Client: The target is the ACT domain of Escherichia coli HTH-type transcriptional regulatory protein TyrR: RLEVFCEDRLGLTRELLDLLVLRGIDLRGIEIDPIGRIYLNFAELEFESFSSLMAEIRRIAGVTDVRTVPW

My starting antibody Fv, numbered sequentially along each chain, is: VH: QVQLVQSGAEVKKPGASVKVSCKASGYTFTKRSIEWVRQAPRQGLEWMGEIHPYFDFKRLNQKFKDRVTMTRDTSTSTVYMELSSLRSEDTAVYYCARYARREDLAYWGQGTLVTVSS VL: DIVMTQTPLSLSVTPGQPASISCRSSQSLVSSSGTTYLYWYLHKPGQPPQLLIYELSNRFSGVPDRFSGSGSGTDFTLKISRVEAEDVGVYYCMQALQNPATFGGGTKVEIK

In silico complex, binder last:
Amino acid sequence: RLEVFCEDRLGLTRELLDLLVLRGIDLRGIEIDPIGRIYLNFAELEFESFSSLMAEIRRIAGVTDVRTVPW
Amino acid sequence: QVQLVQSGAEVKKPGASVKVSCKASGYTFTKRSIEWVRQAPRQGLEWMGEIHPYFDFKRLNQKFKDRVTMTRDTSTSTVYMELSSLRSEDTAVYYCARYARREDLAYWGQGTLVTVSS
Amino acid sequence: DIVMTQTPLSLSVTPGQPASISCRSSQSLVSSSGTTYLYWYLHKPGQPPQLLIYELSNRFSGVPDRFSGSGSGTDFTLKISRVEAEDVGVYYCMQALQNPATFGGGTKVEIK
């Protein structure tokens, strides 16, 4: 599970999802909490390049941090 | 070349539902979200929501949340917008559109006139 | 919702003369990264809207350089340096900073 810390910008979720599609990544689900934080629940545990993915997500305008969480 | 082709005009009675289709071509359908905007004669342009076709993820204008359903069919590269409990105020031209990256830009369908009359 | 207010409601322009359209937002459209999420569209009857300017001042591909966008966090201007017959239609500003995206009320541009 990734936790994306970001501003509440309309197009940000769209940009994030487009990145995941480009990488061929499957999700089990997507959640947005009341303060706009985005949770990505991964369908598979393929973590060999997670730091590369997290770095790309951090480059999206309005993203302030990306963290892994146990789930 | 990106193309969005919508279903034809519809006439509905108050309380009915309408389902408008938007068939995408000229790009990989699952790579981009598709959005819906309507234009009513007196209200101008109004954003209704978006669907990401790969993840089936939706973000809706709260104004329509209880009445709008957005779906997609990846085998036909088509998204659908269904508006229920129609009122006369829902008479509008409904557009699908695709947001592009910063350099490539929103592409619009031709529009679908929905008329709600008793 | 962010309210977008356009002025004037309509504009009659002699061909070849400049035109200027104003848009004001009820709150800043500048994100924390410094990007201004303001867009301009031209809508001609019988055609879908077409994008002119994205993210404040960037012209969309194929848009003539006589169109320029500028502004601050809440006050925005679309300028047409020399209006041509093909520029007739209704111009809309839009913000895409917050859900829902919202449009201005439109400015009709006509040729005298």

Consultant: Every structure and outcome here is a computed prediction, with no binding measurements behind it.

Client: Can I order VL L97E without worrying about losing binding?

Consultant: No, binding is predicted to drop. VL Leu97, in CDR-L3, rests against target Arg9 and shares a backbone hydrogen bond with target Leu10. Glutamate might seem a natural partner for arginine, but this variant has no reliable placement, so contacts cannot explain the loss.

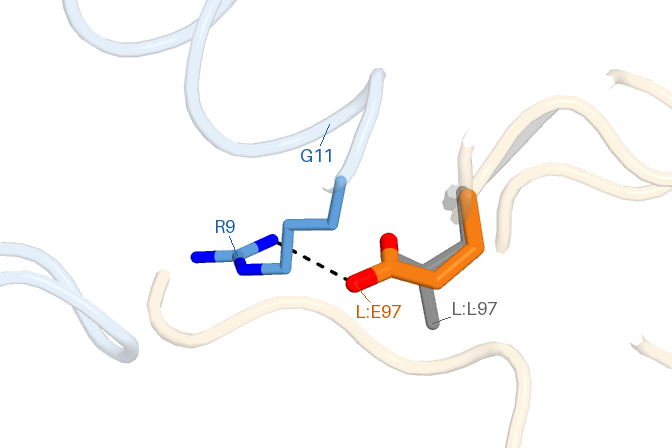
VL L97E near target Arg9 and Gly11, with the old binder overlaid on the new pose, the old side chain gray, the new orange and target residues blue. Dashes in these pictures mark polar contacts in a single prediction; the description keeps to bonds found in a majority of the models.

Client: Is it true that VH R32H with VH R101K would leave binding unaffected?

Consultant: No, predicted binding drops. VH position 32 only grazes target Asp18 with either residue, and VH position 101 has no lasting contact before or after. The cause is unclear.

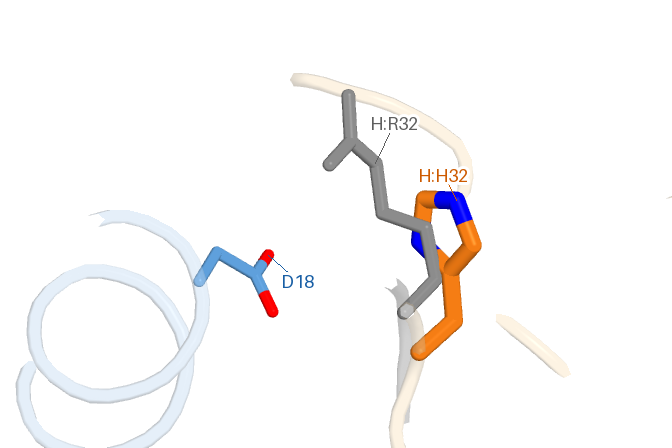
VH R32H beside target Asp18.

Client: Is binding impaired by VH Y54R?

Consultant: Not at all; it's predicted to be enhanced. VH Tyr54, in CDR-H2, leans on target Val21. Arginine keeps that contact, adding a hydrogen bond to the target's Ile25 backbone and a salt bridge with its Asp26. A long, positive side chain probably suits this acidic loop. This variant becomes the parent sequence, on which the next trial builds.

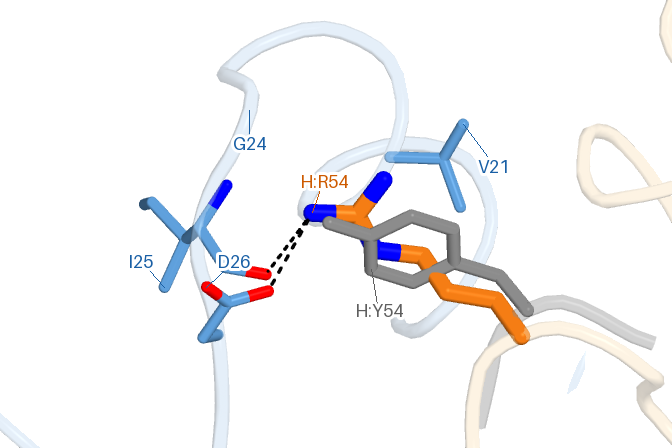
VH Y54R with target Val21, Gly24, Ile25 and Asp26.

Client: If VH F55Y and VL L97K were made, would binding suffer?

Consultant: No, it's expected to hold steady. VH Phe55 sits among target Leu17, Leu20, Val21, Leu27 and Ile30. Tyrosine keeps all but the last and hydrogen-bonds to the target backbone at Val21 and Ile25, while VH Arg54 loses its own backbone bond. VL Lys97 only brushes target Asp8 and Arg9, giving up leucine's packing and backbone bond. Gains and losses may cancel, and the parent sequence stays.

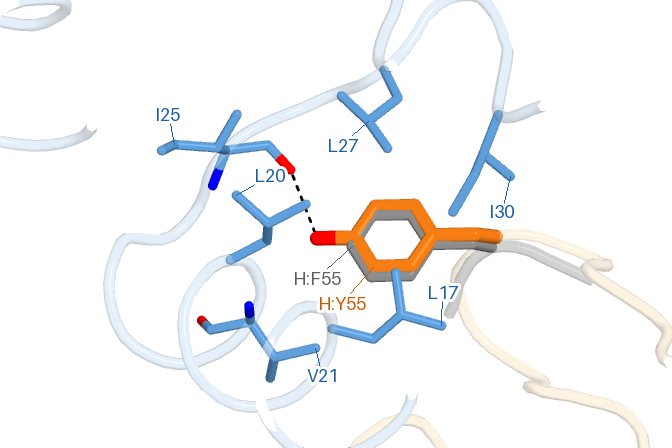
VH F55Y among target Leu17, Leu20, Val21, Ile25, Leu27 and Ile30.

Client: Can I order VH K31N with VH Y99D without losing binding?

Consultant: Yes, predicted binding holds steady. VH Asn31 settles against target Val21, which lysine only skimmed. VH Tyr99, in CDR-H3, touches target Arg14 and hydrogen-bonds to target Asp18. Aspartate forms a salt bridge with the former but puts like charge near the latter, possibly offsetting the benefit. Neither substitution is kept.

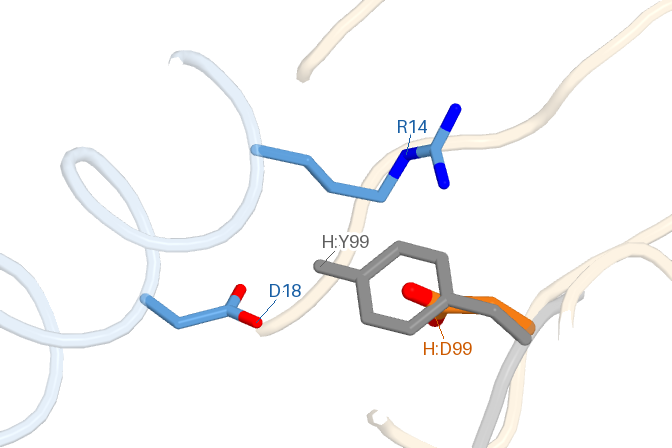
VH Y99D with target Arg14 and Asp18.

Client: Is it true that VH F55Y with VH R101P would leave binding unaffected?

Consultant: Not quite; predicted binding rises slightly. VH Tyr55 retains all of phenylalanine's hydrophobic contacts and adds hydrogen bonds to the target backbone at Val21 and Ile25. VH Pro101 grazes target Asp18, where arginine had no stable contact, and VH Tyr99 loses its hydrogen bond to that aspartate. The new hydroxyl may help, but its effect isn't separated from proline's. Both enter the parent sequence.

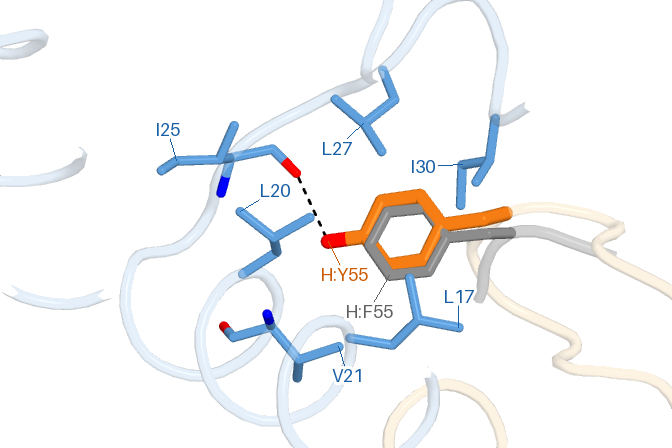
VH F55Y with target Leu17, Leu20, Val21, Ile25, Leu27 and Ile30.

Client: Is binding impaired by VL Q98H?

Consultant: No, it's predicted to be preserved. VL Gln98 lightly touches target Asp8 and Leu10, and histidine only the latter, so neither seems to contribute much. The parent sequence keeps glutamine.

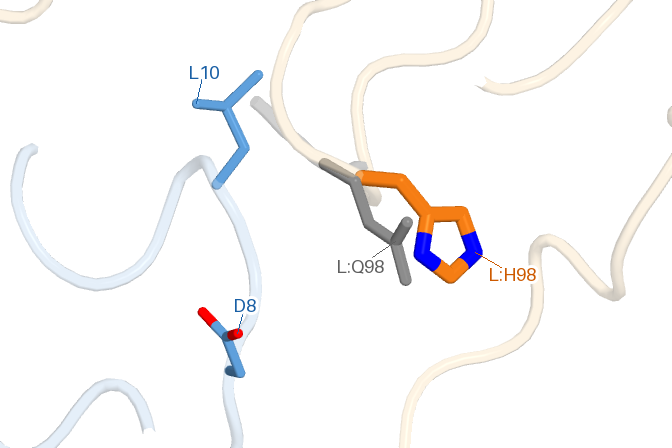
VL Q98H near target Asp8 and Leu10.

Client: If VH S33T, VL A96G and VL L97K were made, would binding suffer?

Consultant: No, modelled binding actually improves. VH Thr33 just reaches target Arg14, whereas serine had no persistent contact. VL Gly96, like alanine, skims target Leu10 and Gly11. VL Lys97 loses leucine's packing against target Arg9 but keeps the backbone bond to target Leu10.

Elsewhere, VH Glu50 gains packing against target Arg14, VL Asn99 against target Leu10, and VL Ser32 adds a backbone hydrogen bond to target Glu7. The loops may seat better, though no single substitution can take credit. All three join the parent sequence.

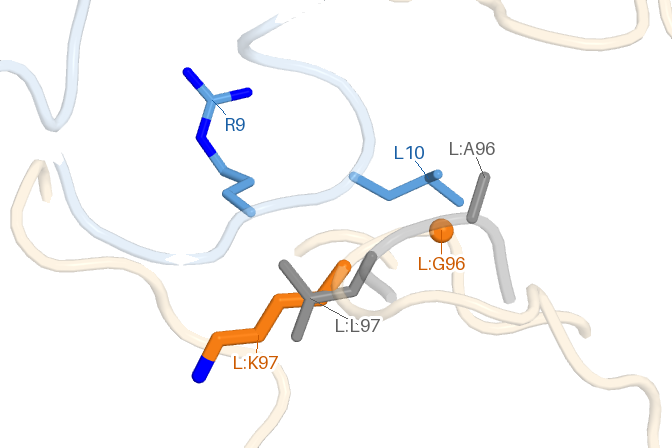
VL L97K and VL A96G beside target Arg9 and Leu10.

Client: Can I order VL S31G without worrying about binding?

Consultant: Yes, it's expected to hold steady. VL Ser31, in CDR-L1, has only glancing contact with target Glu7 and Arg9, and glycine with the former alone. Other contacts shift, including loss of VL Lys97's backbone bond, with little net effect. Serine stays.

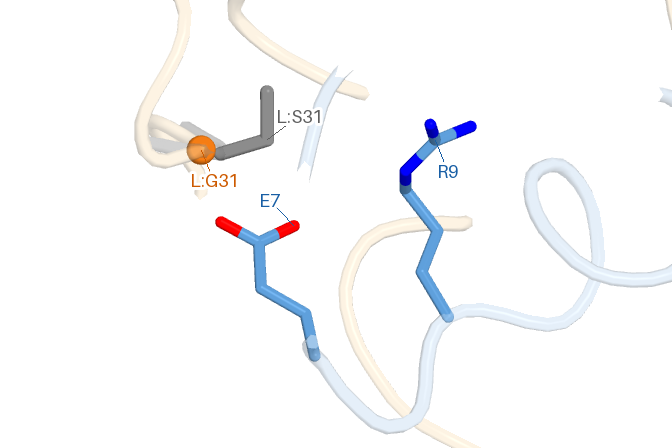
VL S31G near target Glu7 and Arg9.

Client: Is it true that VH Y55F, VH Y99P and VL N99I would leave binding unaffected?

Consultant: No, predicted binding falls sharply. VH Phe55 keeps the hydrophobic contacts but lacks tyrosine's hydrogen bonds. VH Pro99 still meets target Arg14, and VL Ile99 still meets target Leu10, adding a backbone bond to target Asp8. However, VH Arg54 loses its salt bridge and VL Lys97 its backbone bond. These polar losses may matter, but the blame can't be apportioned. Nothing is kept.

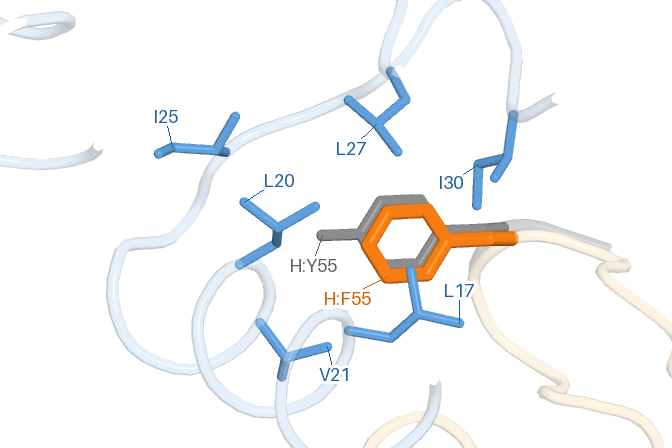
VH Y55F among target Leu17, Leu20, Val21, Ile25, Leu27 and Ile30.

Client: Is binding impaired by VH R59W with VL Q98F?

Consultant: Yes, severely, in the prediction. VH Arg59 lightly borders target Asp8, Arg9, Leu10, Thr13 and Ile32, and VL Gln98 borders that same leucine. Bulky aromatics might crowd this area, but without a dependable pose that remains a guess. The parent sequence stands.

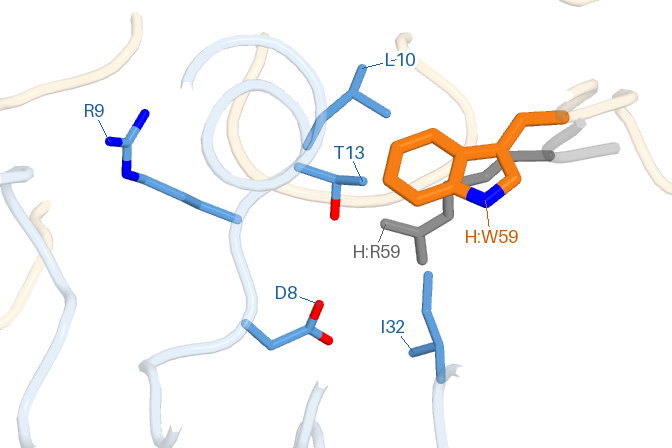
VH R59W with target Asp8, Arg9, Leu10, Thr13 and Ile32.

Client: If VH F57L, VH P101H and VL K97E were made, would binding suffer?

Consultant: Yes, it's predicted to suffer greatly. VH Phe57 covers target Thr13, Leu17, Ile30 and Ile32; the smaller leucine misses target Leu17. VH Tyr55 gains hydrogen bonds but leaves target Leu20. VH His101 hydrogen-bonds to target Asp18, and VL Glu97 adds packing against target Arg9. Poorer hydrophobic coverage may outweigh those gains, and glutamate at VL position 97 was also unfavorable alone. None is carried forward.

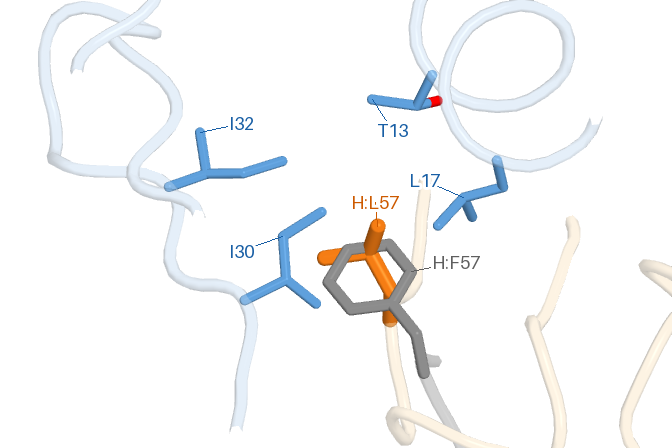
VH F57L against target Thr13, Leu17, Ile30 and Ile32.

Client: Can I order VH H52N, R54K and Y55F together without losing binding?

Consultant: Probably not; the prediction leans toward a drop. VH Asn52 touches target Leu17 as histidine did. VH Lys54 keeps target Val21 but loses target Gly24 and the salt bridge to target Asp26, while VH Phe55 forfeits the hydroxyl's bonds. Positive charge alone may not replace arginine's reach. The parent sequence is unchanged.

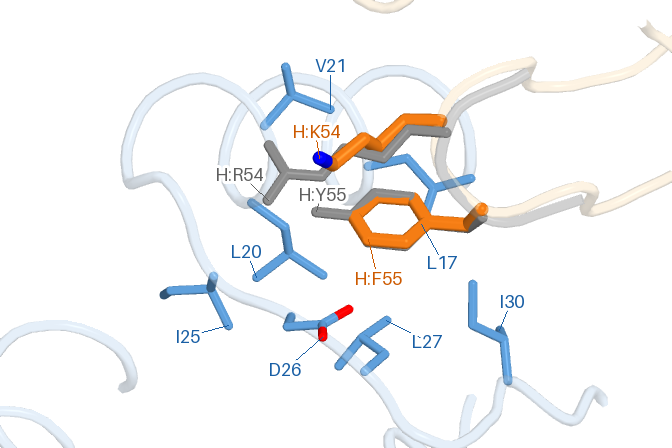
VH Y55F and VH R54K with target Leu17, Leu20, Val21, Ile25, Asp26, Leu27 and Ile30.

Client: Is it true that VH T30Y with VH D104Y would leave binding unaffected?

Consultant: No, computed binding drops steeply. VH Tyr30 lies against target Val21, which threonine hardly reached. VH Asp104, in CDR-H3, forms a salt bridge with target Arg14; tyrosine offers a hydrogen bond instead, packing against that arginine and target Leu10. Extra packing may be a poor exchange for the charge pair, though either substitution could be responsible. Both are left out.

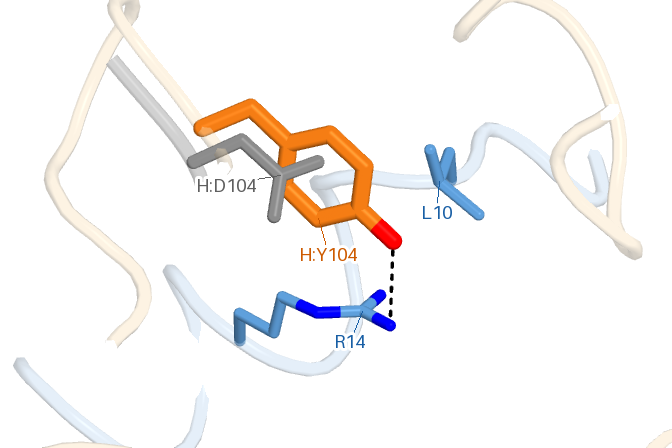
VH D104Y with target Leu10 and Arg14.

Client: Is binding impaired by VH Y55W, VH D104E and VL Y37Q?

Consultant: Yes, it's predicted to be badly impaired. In the parent sequence, VH Tyr55 covers the hydrophobic patch, VH Asp104 pairs with target Arg14, and VL Tyr37 rests against and hydrogen-bonds to target Arg9. Altering these together yields no trustworthy pose, so the new contacts and individual effects are unknown. None is adopted.

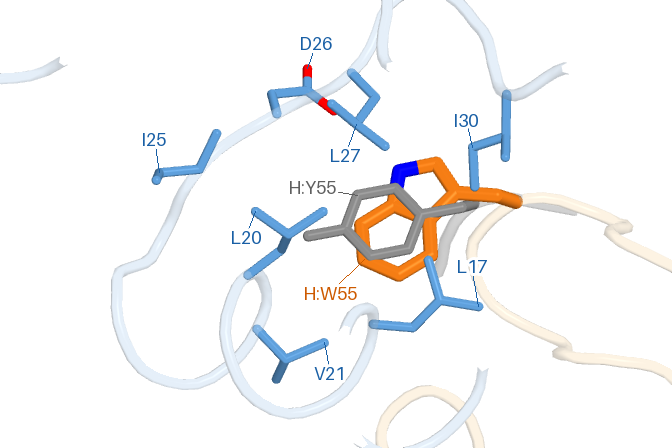
VH Y55W among target Leu17, Leu20, Val21, Ile25, Asp26, Leu27 and Ile30.

Client: Which design comes out best overall?

Consultant: The one carrying VH S33T, Y54R, F55Y and R101P with VL A96G and L97K. Its predicted binding is far better than the starting design's, with moderate confidence in the modelled interface.

Its sequence is: VH: QVQLVQSGAEVKKPGASVKVSCKASGYTFTKRTIEWVRQAPRQGLEWMGEIHPRYDFKRLNQKFKDRVTMTRDTSTSTVYMELSSLRSEDTAVYYCARYAPREDLAYWGQGTLVTVSS VL: DIVMTQTPLSLSVTPGQPASISCRSSQSLVSSSGTTYLYWYLHKPGQPPQLLIYELSNRFSGVPDRFSGSGSGTDFTLKISRVEAEDVGVYYCMQGKQNPATFGGGTKVEIK

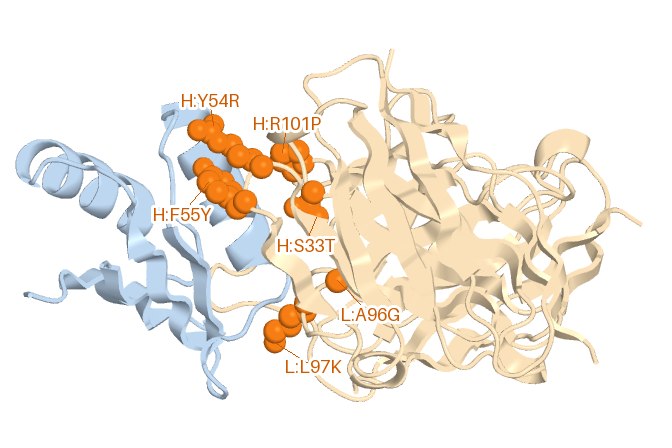
The final complex, with the target pale blue, the binder pale orange and side chains that differ from the start as orange spheres.

Client: What does this target want from a binder?

Consultant: The predictions favor aromatic coverage of its hydrophobic helix face and neighboring strand, through VH His52, Tyr55 and Phe57, with the tyrosine also hydrogen-bonding to the target backbone. Beside them they favor VH Arg54 reaching target Asp26, the only gain traced to a single substitution.

They also favor acidic partners around target Arg14, namely VH Glu35, Glu50 and Asp104, with VH Tyr99 alongside. On the target's Glu7 to Leu10 loop, VL Ser32, VL Tyr37 and the VL Lys97 backbone supply hydrogen bonds, while VH Trp47 and VL Asn99 flank the leucine.

They disfavor glutamate at VL position 97. Less certainly, since these came in combinations, they argue against shrinking VH Phe57, replacing VH Tyr55 or Asp104, and placing bulky aromatics at VH position 59 and VL position 98.